Reading a tautomerase surface through a designed minibinder

The binder in this lesson covers a patch of its target made mostly of one helix face, studded with acidic side chains. Beside the helix lie a glycine-containing loop and a short stretch carrying an arginine. The target is a tautomerase family protein from Pseudomonas nitroreducens, and the binder is a minibinder of 93 residues. Every structure and every outcome here is a computed estimate based on predicted interfaces; none has been measured in the laboratory.

Target sequence: MPTVRISLRKGKQPQYLHELADTVYDAMHEAFNVPEGDQFVMIHQHEPEEFIYNRGYLGGPRSDDFVLIAITIGRPRDAQTKQALYRHLNALLGERLGIASEDVMVQITSSEADDWSFGGGRMGVMTRPDAVSAS
Starting binder sequence: SKEYERLAERFAKGNRAYQRAAGNNDPSLPSVNSEEGNRIFLTFRRLTREYKRLRRKYKKSEDPEERRRLAEEMIPILKKLLKILREDYGIDV

On the target, the helix supplies P14, Q15, Y16, H18, E19, D22, D26, H29 and E30. The loop supplies G11, K12 and Q13, and the nearby stretch runs from G94 to G98, with R96 in it. The binder answers with two helices and the loop joining them. Its second helix sets several arginines and a lysine against the target's acids, while the loop lies near Q13. Each step below swaps one or more binder residues in the parent sequence, meaning the best design up to that point.

1. What happens when N15F, in the binder's first helix, is combined with N24K, near the end of that helix? Result: the predicted effect is positive, and both swaps are carried forward. N15 makes only marginal contact with the target's E19 and R96, whereas F15 packs against both. K24, like N24 before it, has no steady target contact. The larger aromatic surface of F15 is a plausible reason for the gain, but the two swaps are not tested apart.

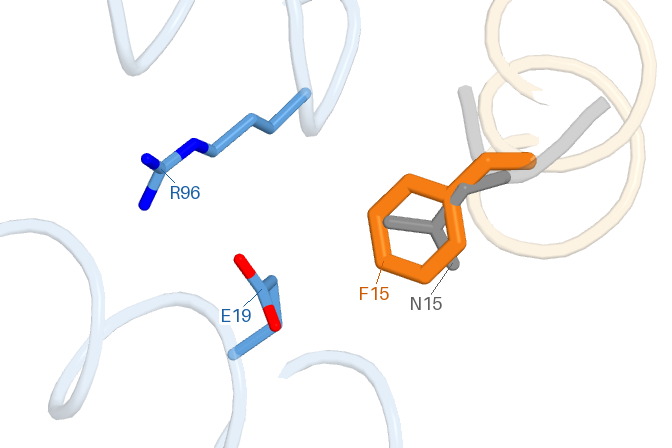
Close-up of N15F, with the old side chain in gray, the new one in orange and the target's E19 and R96 in blue. Only one of the repeated predictions is pictured each time, with dashes for its possible hydrogen bonds; the text counts only contacts that most of the models share.

2. Can the parent sequence take four swaps at once: N25L and L29R in the loop, with K52D and R56A in the second helix? Result: the combination is strongly disfavored by the calculation, and the parent stays unchanged. In the parent, K52 forms salt bridges with the target's E19 and D26, and R56 does so with D26 and E30. N25 hydrogen-bonds to Q13, and L29 lies at the edge of Q13 and Q15. The new model has no reliable placement, so its contacts cannot be read. Removing two positive charges that face acids probably hurts, though no single swap can be blamed.

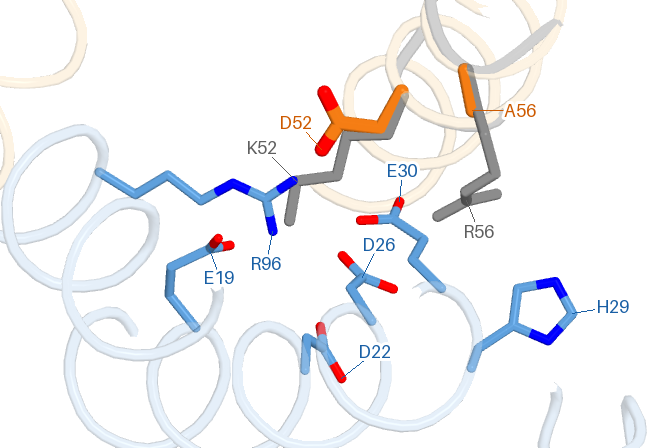
Close-up of K52D and R56A, laid onto the earlier design's pose, with the target's E19, D22, D26, H29, E30 and R96.

3. What if A22E, in the first helix, is paired with N25L in the loop? Result: predicted affinity is far lower, and neither swap is kept. A22 packs on the target's Q15 and Y16, and its backbone hydrogen-bonds with the backbone of Q13. N25 hydrogen-bonds to Q13 and packs on it. Once again the prediction does not settle on a trustworthy pose. Glutamate is much bulkier than alanine, and leucine cannot replace asparagine's side-chain hydrogen bond; either change could contribute.

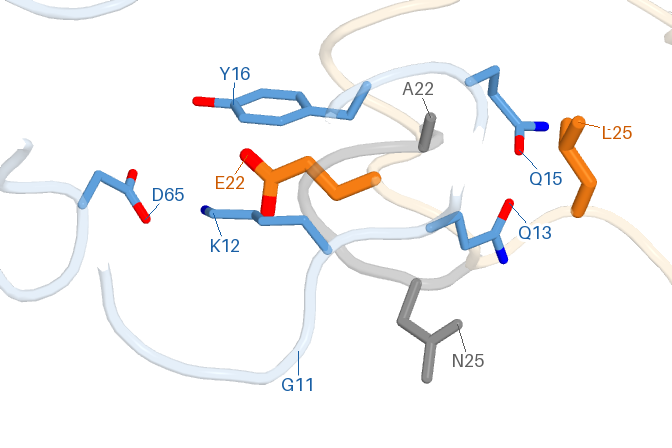
Close-up of A22E and N25L, laid onto the earlier design's pose, with the target's G11, K12, Q13, Q15, Y16 and D65.

4. Does it matter if Q19, in the middle of the first helix, is shortened by one carbon unit through Q19N? Result: this lone swap is superior by a large margin in the score, and N19 joins the parent sequence. Q19 hydrogen-bonds to the backbone of the target's Q15 and packs on E19 and L97. N19 instead hydrogen-bonds to the backbone of R96, and it packs on R96 as well as E19 and L97. The shorter polar side chain seems to suit this spot better, although the contacts alone do not account for the size of the gain.

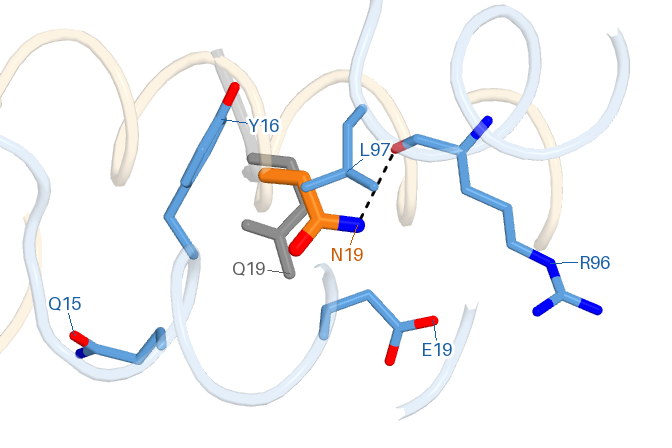
Close-up of Q19N, with the target's Q15, Y16, E19, R96 and L97.

5. How does the parent respond to R16L in the first helix, N25W in the loop, and F41R and R49L in the second helix? Result: the set is computed to be highly unfavorable, and all four swaps are dropped. Before the change, R16 packs on the target's E95, N25 holds Q13, F41 packs on Q15 and H18, and R49 makes slight contact with D22. Afterwards no contact can be assigned with confidence. One likely factor is the loss of F41's aromatic surface to a charged side chain, but the step cannot separate it from the others.

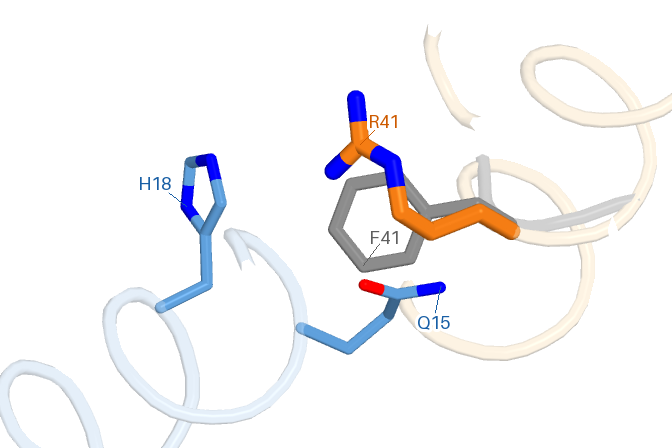
Close-up of F41R, laid onto the earlier design's pose, with the target's Q15 and H18.

6. Can the loop residue D26 become greasy, by D26L alone? Result: the predicted effect is negative, so D26 stays. The backbone of D26 hydrogen-bonds to the target's Q13; with L26 that bond is gone and only a light touch on Q13 remains. Losing the hydrogen bond is a reasonable explanation for the drop. It is a backbone contact, so the side chain at this position can matter without itself gripping the target.

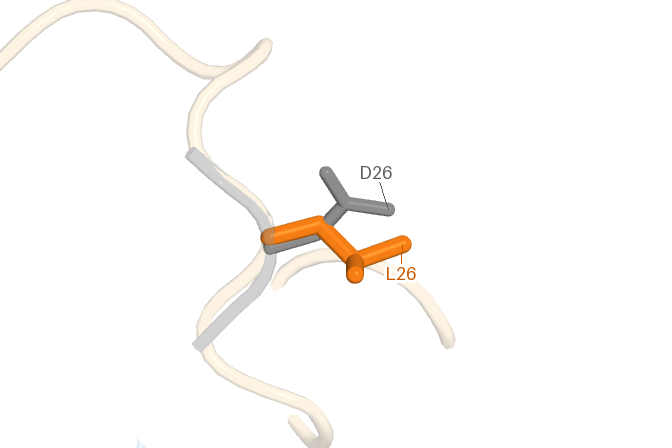
Close-up of D26L in the binder's loop, where no target residue is close enough to be drawn.

7. What does S28E do, placing a negative charge in the loop? Result: the calculation sees essentially no difference, and the parent keeps S28. Neither the serine nor the glutamate has a steady contact with the target. A side chain that meets nothing would be expected to have little influence, even when its charge changes.

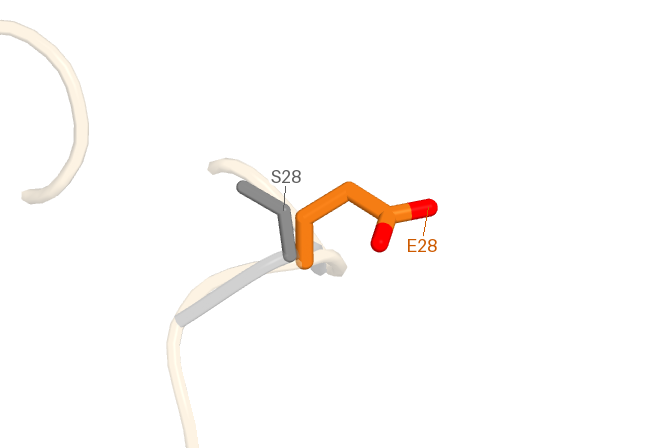
Close-up of S28E in the binder's loop, where no target residue is close enough to be drawn.

8. Suppose F15Q and R16N in the first helix, D26Q in the loop and K52W in the second helix all arrive together. Does the interface hold? Result: by the score the combination is far inferior, and none of it is retained. The parent has F15 on the target's E19 and R96, R16 on E95, the D26 backbone bonded to Q13, and K52 in salt bridges with E19 and D26. The modelled variant has no dependable arrangement against the target. Exchanging F15 for a polar side chain may cost packing, but this bundle does not show which swap does the damage.

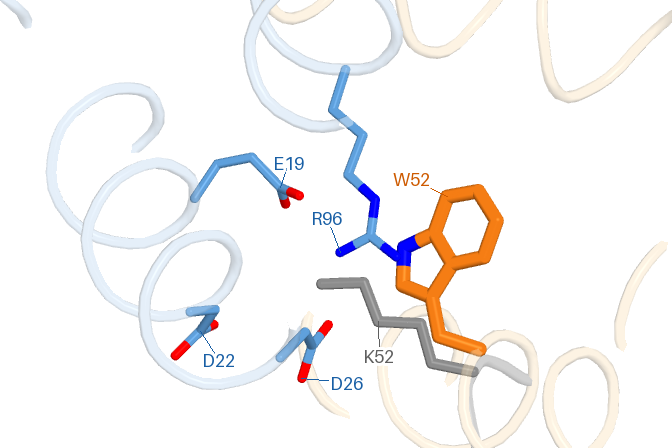
Close-up of K52W, with the target's E19, D22, D26 and R96.

9. Y18 sits in the first helix against the target's helix. Is a larger aromatic, Y18W, an improvement? Result: predicted affinity is lower, and Y18 is kept. Both residues pack on the same target residue, Q15, so the listed contacts do not explain the loss. Tryptophan's extra bulk may fit less comfortably here, but that is only an inference.

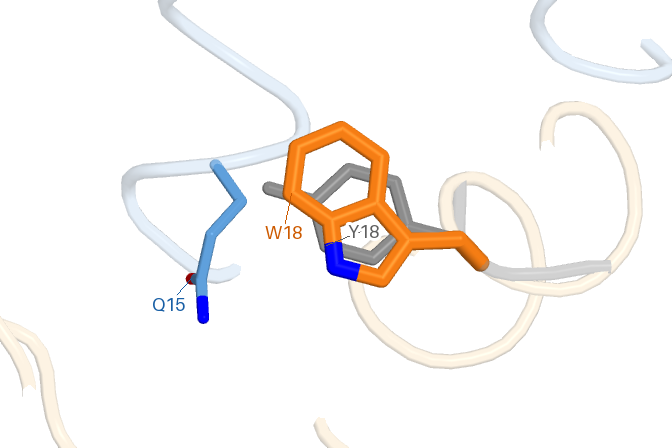
Close-up of Y18W, with the target's Q15.

10. What follows from R16Y in the first helix, N25H and D26V in the loop, and R45E in the second helix? Result: the group is heavily disfavored by the calculation, and the parent sequence is untouched. This time the new contacts can be read. Y16 still packs on the target's E95 and adds G98, but H25 leaves Q13 for D65, and V26 has no steady contact. R45 had a salt bridge with D22; E45 puts a like charge near D22 instead, while hydrogen-bonding to H18. That charge reversal is a likely contributor, not a proven cause.

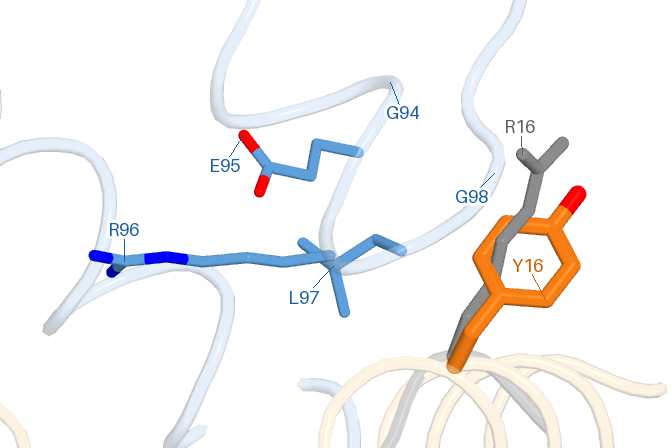
Close-up of R16Y, with the target's G94, E95, R96, L97 and G98.

11. Is the loop's L29 replaceable by a polar residue of similar length, in L29Q? Result: the swap is computed to be unfavorable, and leucine remains. L29 lightly touches the target's Q13 and Q15; Q29 reaches only Q15, again lightly. Nearby, the binder's V32 also loses its packing on Q15. The simplest reading is that a nonpolar side chain suits this place better.

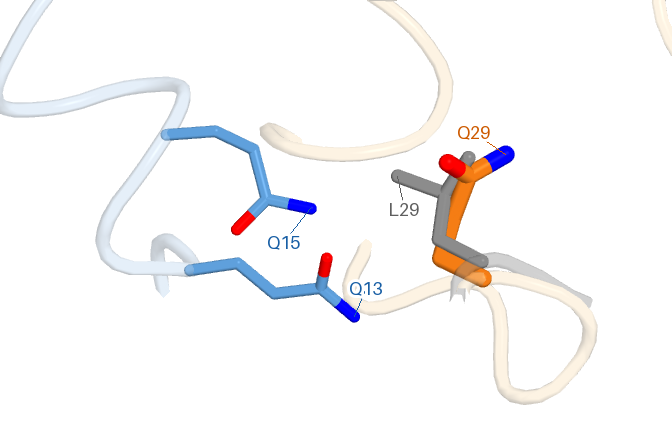
Close-up of L29Q, with the target's Q13 and Q15.

12. F41, in the second helix, faces the target's Q15 and H18. Would F41H, which is still aromatic but more polar, serve as well? Result: it is inferior by the score, and F41 stays. H41 keeps the packing on Q15 and exchanges packing on H18 for a hydrogen bond to it. Elsewhere, the binder's R16 gains packing on R96. These additions do not make up the difference, perhaps because phenylalanine offers more nonpolar surface.

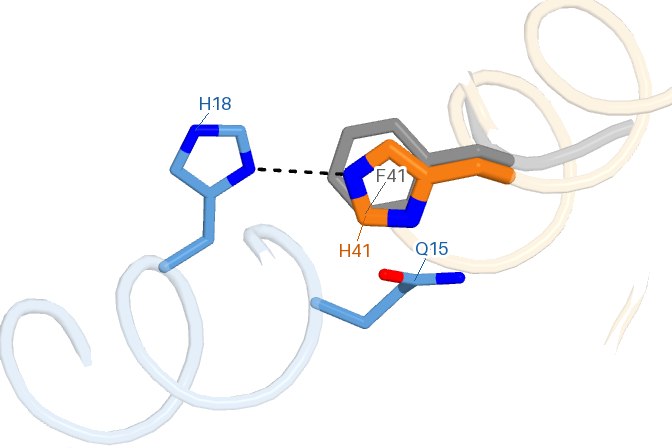
Close-up of F41H, with the target's Q15 and H18.

13. K52, in the second helix, lies between target acids and the target's R96. What does K52F do alone? Result: the swap is favored by the calculation, and F52 enters the parent sequence. K52 gives up salt bridges with E19 and D26, but its positive charge also sat close to that of R96. F52 keeps the packing on R96 without the like charge. Meanwhile the binder's R49 packs on D22 and forms a salt bridge with D26, though it now lies near R96 itself. Relief of K52's repulsion, with R49 taking over one acid, plausibly explains the gain.

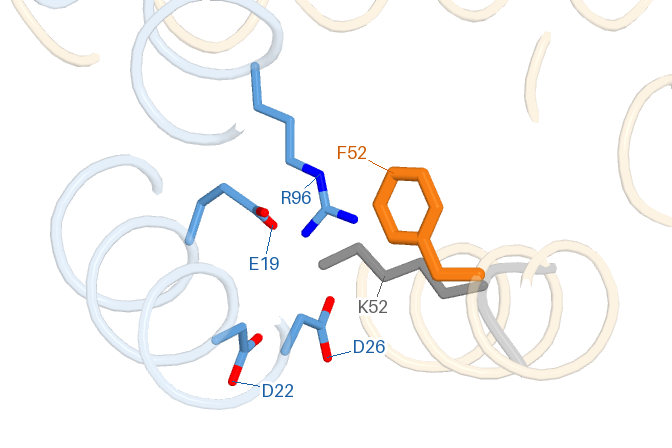
Close-up of K52F, with the target's E19, D22, D26 and R96.

14. Does S28E behave differently now that the parent carries F52? Result: the predicted effect is again neutral, and S28 remains. As before, neither side chain has a steady target contact. The repeat suggests that the position's indifference to this swap does not depend on residue 52.

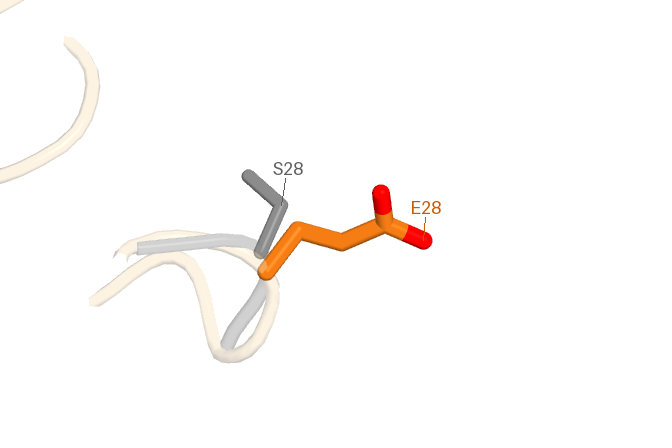
Close-up of S28E in the parent carrying F52, where no target residue is close enough to be drawn.

15. Four swaps come together: R20K in the first helix, N25G and D26N in the loop, and L42S in the second helix. How do they fare? Result: predicted affinity is higher, and all four are carried forward. G25 gives up N25's contacts with the target's Q13 for a slight touch on G11, and the backbone bond from residue 26 to Q13 disappears. However, the backbone of L29 now bonds to Q13, and its side chain packs on Q15. K20 only grazes L97, S42 meets nothing, and R16 no longer packs on E95. The loop appears to have found another way to hold Q13, but credit cannot be divided among the swaps.

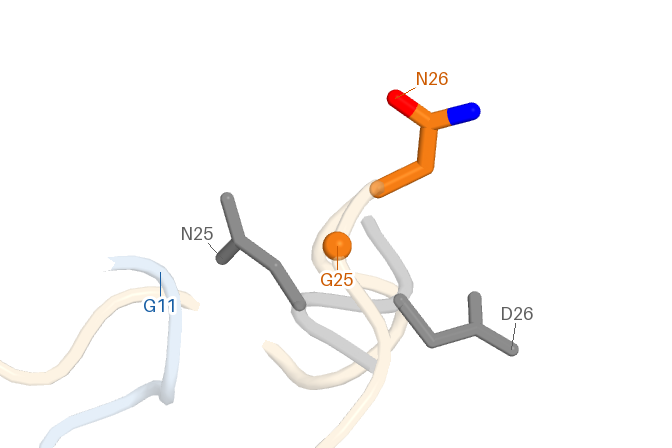
Close-up of N25G and D26N, with the old binder laid onto the new pose and the target's G11.

16. Finally, what do F15R and G23L in the first helix, L29Y in the loop and R49Q in the second helix do together? Result: the set is computed to be severely unfavorable, and the parent sequence stands. F15 packs on the target's E19 and R96, the G23 backbone bonds to K12, L29 holds Q13 and Q15, and R49 pairs with D26. No confident contacts survive in the model. R15 would bring positive charge toward R96, and Q49 would lack the charge for a salt bridge; both are possible causes among four.

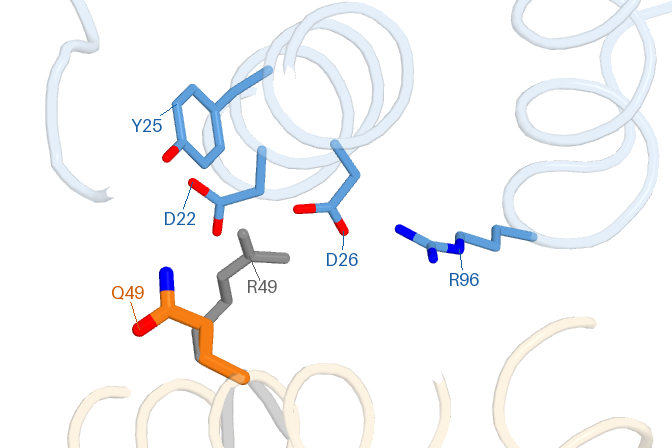
Close-up of R49Q, laid onto the earlier design's pose, with the target's D22, Y25, D26 and R96.

The best design overall is therefore the parent left by step 15. It carries F15, N19, K20, K24, G25, N26, S42 and F52, and its predicted affinity is far higher than that of the starting design.

Final binder sequence: SKEYERLAERFAKGFRAYNKAAGKGNPSLPSVNSEEGNRIFSTFRRLTREYFRLRRKYKKSEDPEERRRLAEEMIPILKKLLKILREDYGIDV

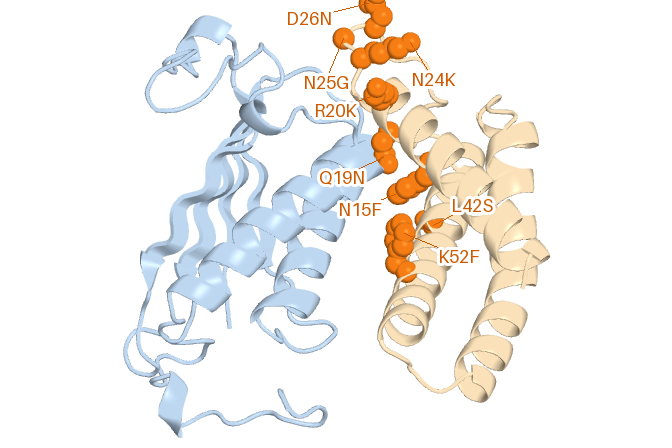
The whole final complex, with the target in pale blue, the binder in pale orange and the side chains that differ from the start as orange spheres.

What does this target want from a binder? Around R96, the predictions favor aromatic side chains at 15 and 52 and a short polar one, asparagine, at 19. The evidence is clearest for N19 and F52, which were tested alone; F15 arrived with K24. Against Q15 and H18, they favor tyrosine at 18 and phenylalanine at 41, since tryptophan and histidine, respectively, each fared worse alone. Leucine at 29 is preferred over glutamine, and small A22 and G23 are prudent to keep, though their replacements were tried only in company.

Facing the target's acids, arginines at 45, 49, 53 and 56 fit the charge pattern: they pair with D22, D26, E30 and E36. This is inference, because 53 was never changed and the others were changed only in groups. Near Q13, the loop needs backbone contact more than any one side chain: D26L alone does worse, yet N26 is accepted alongside G25 and other swaps. Position 28 tolerates glutamate. The predictions advise against placing acids opposite acids, adding positive charge beside R96 without a compensating partner, and changing several contact residues at once, which often leaves no readable interface and no clear lesson.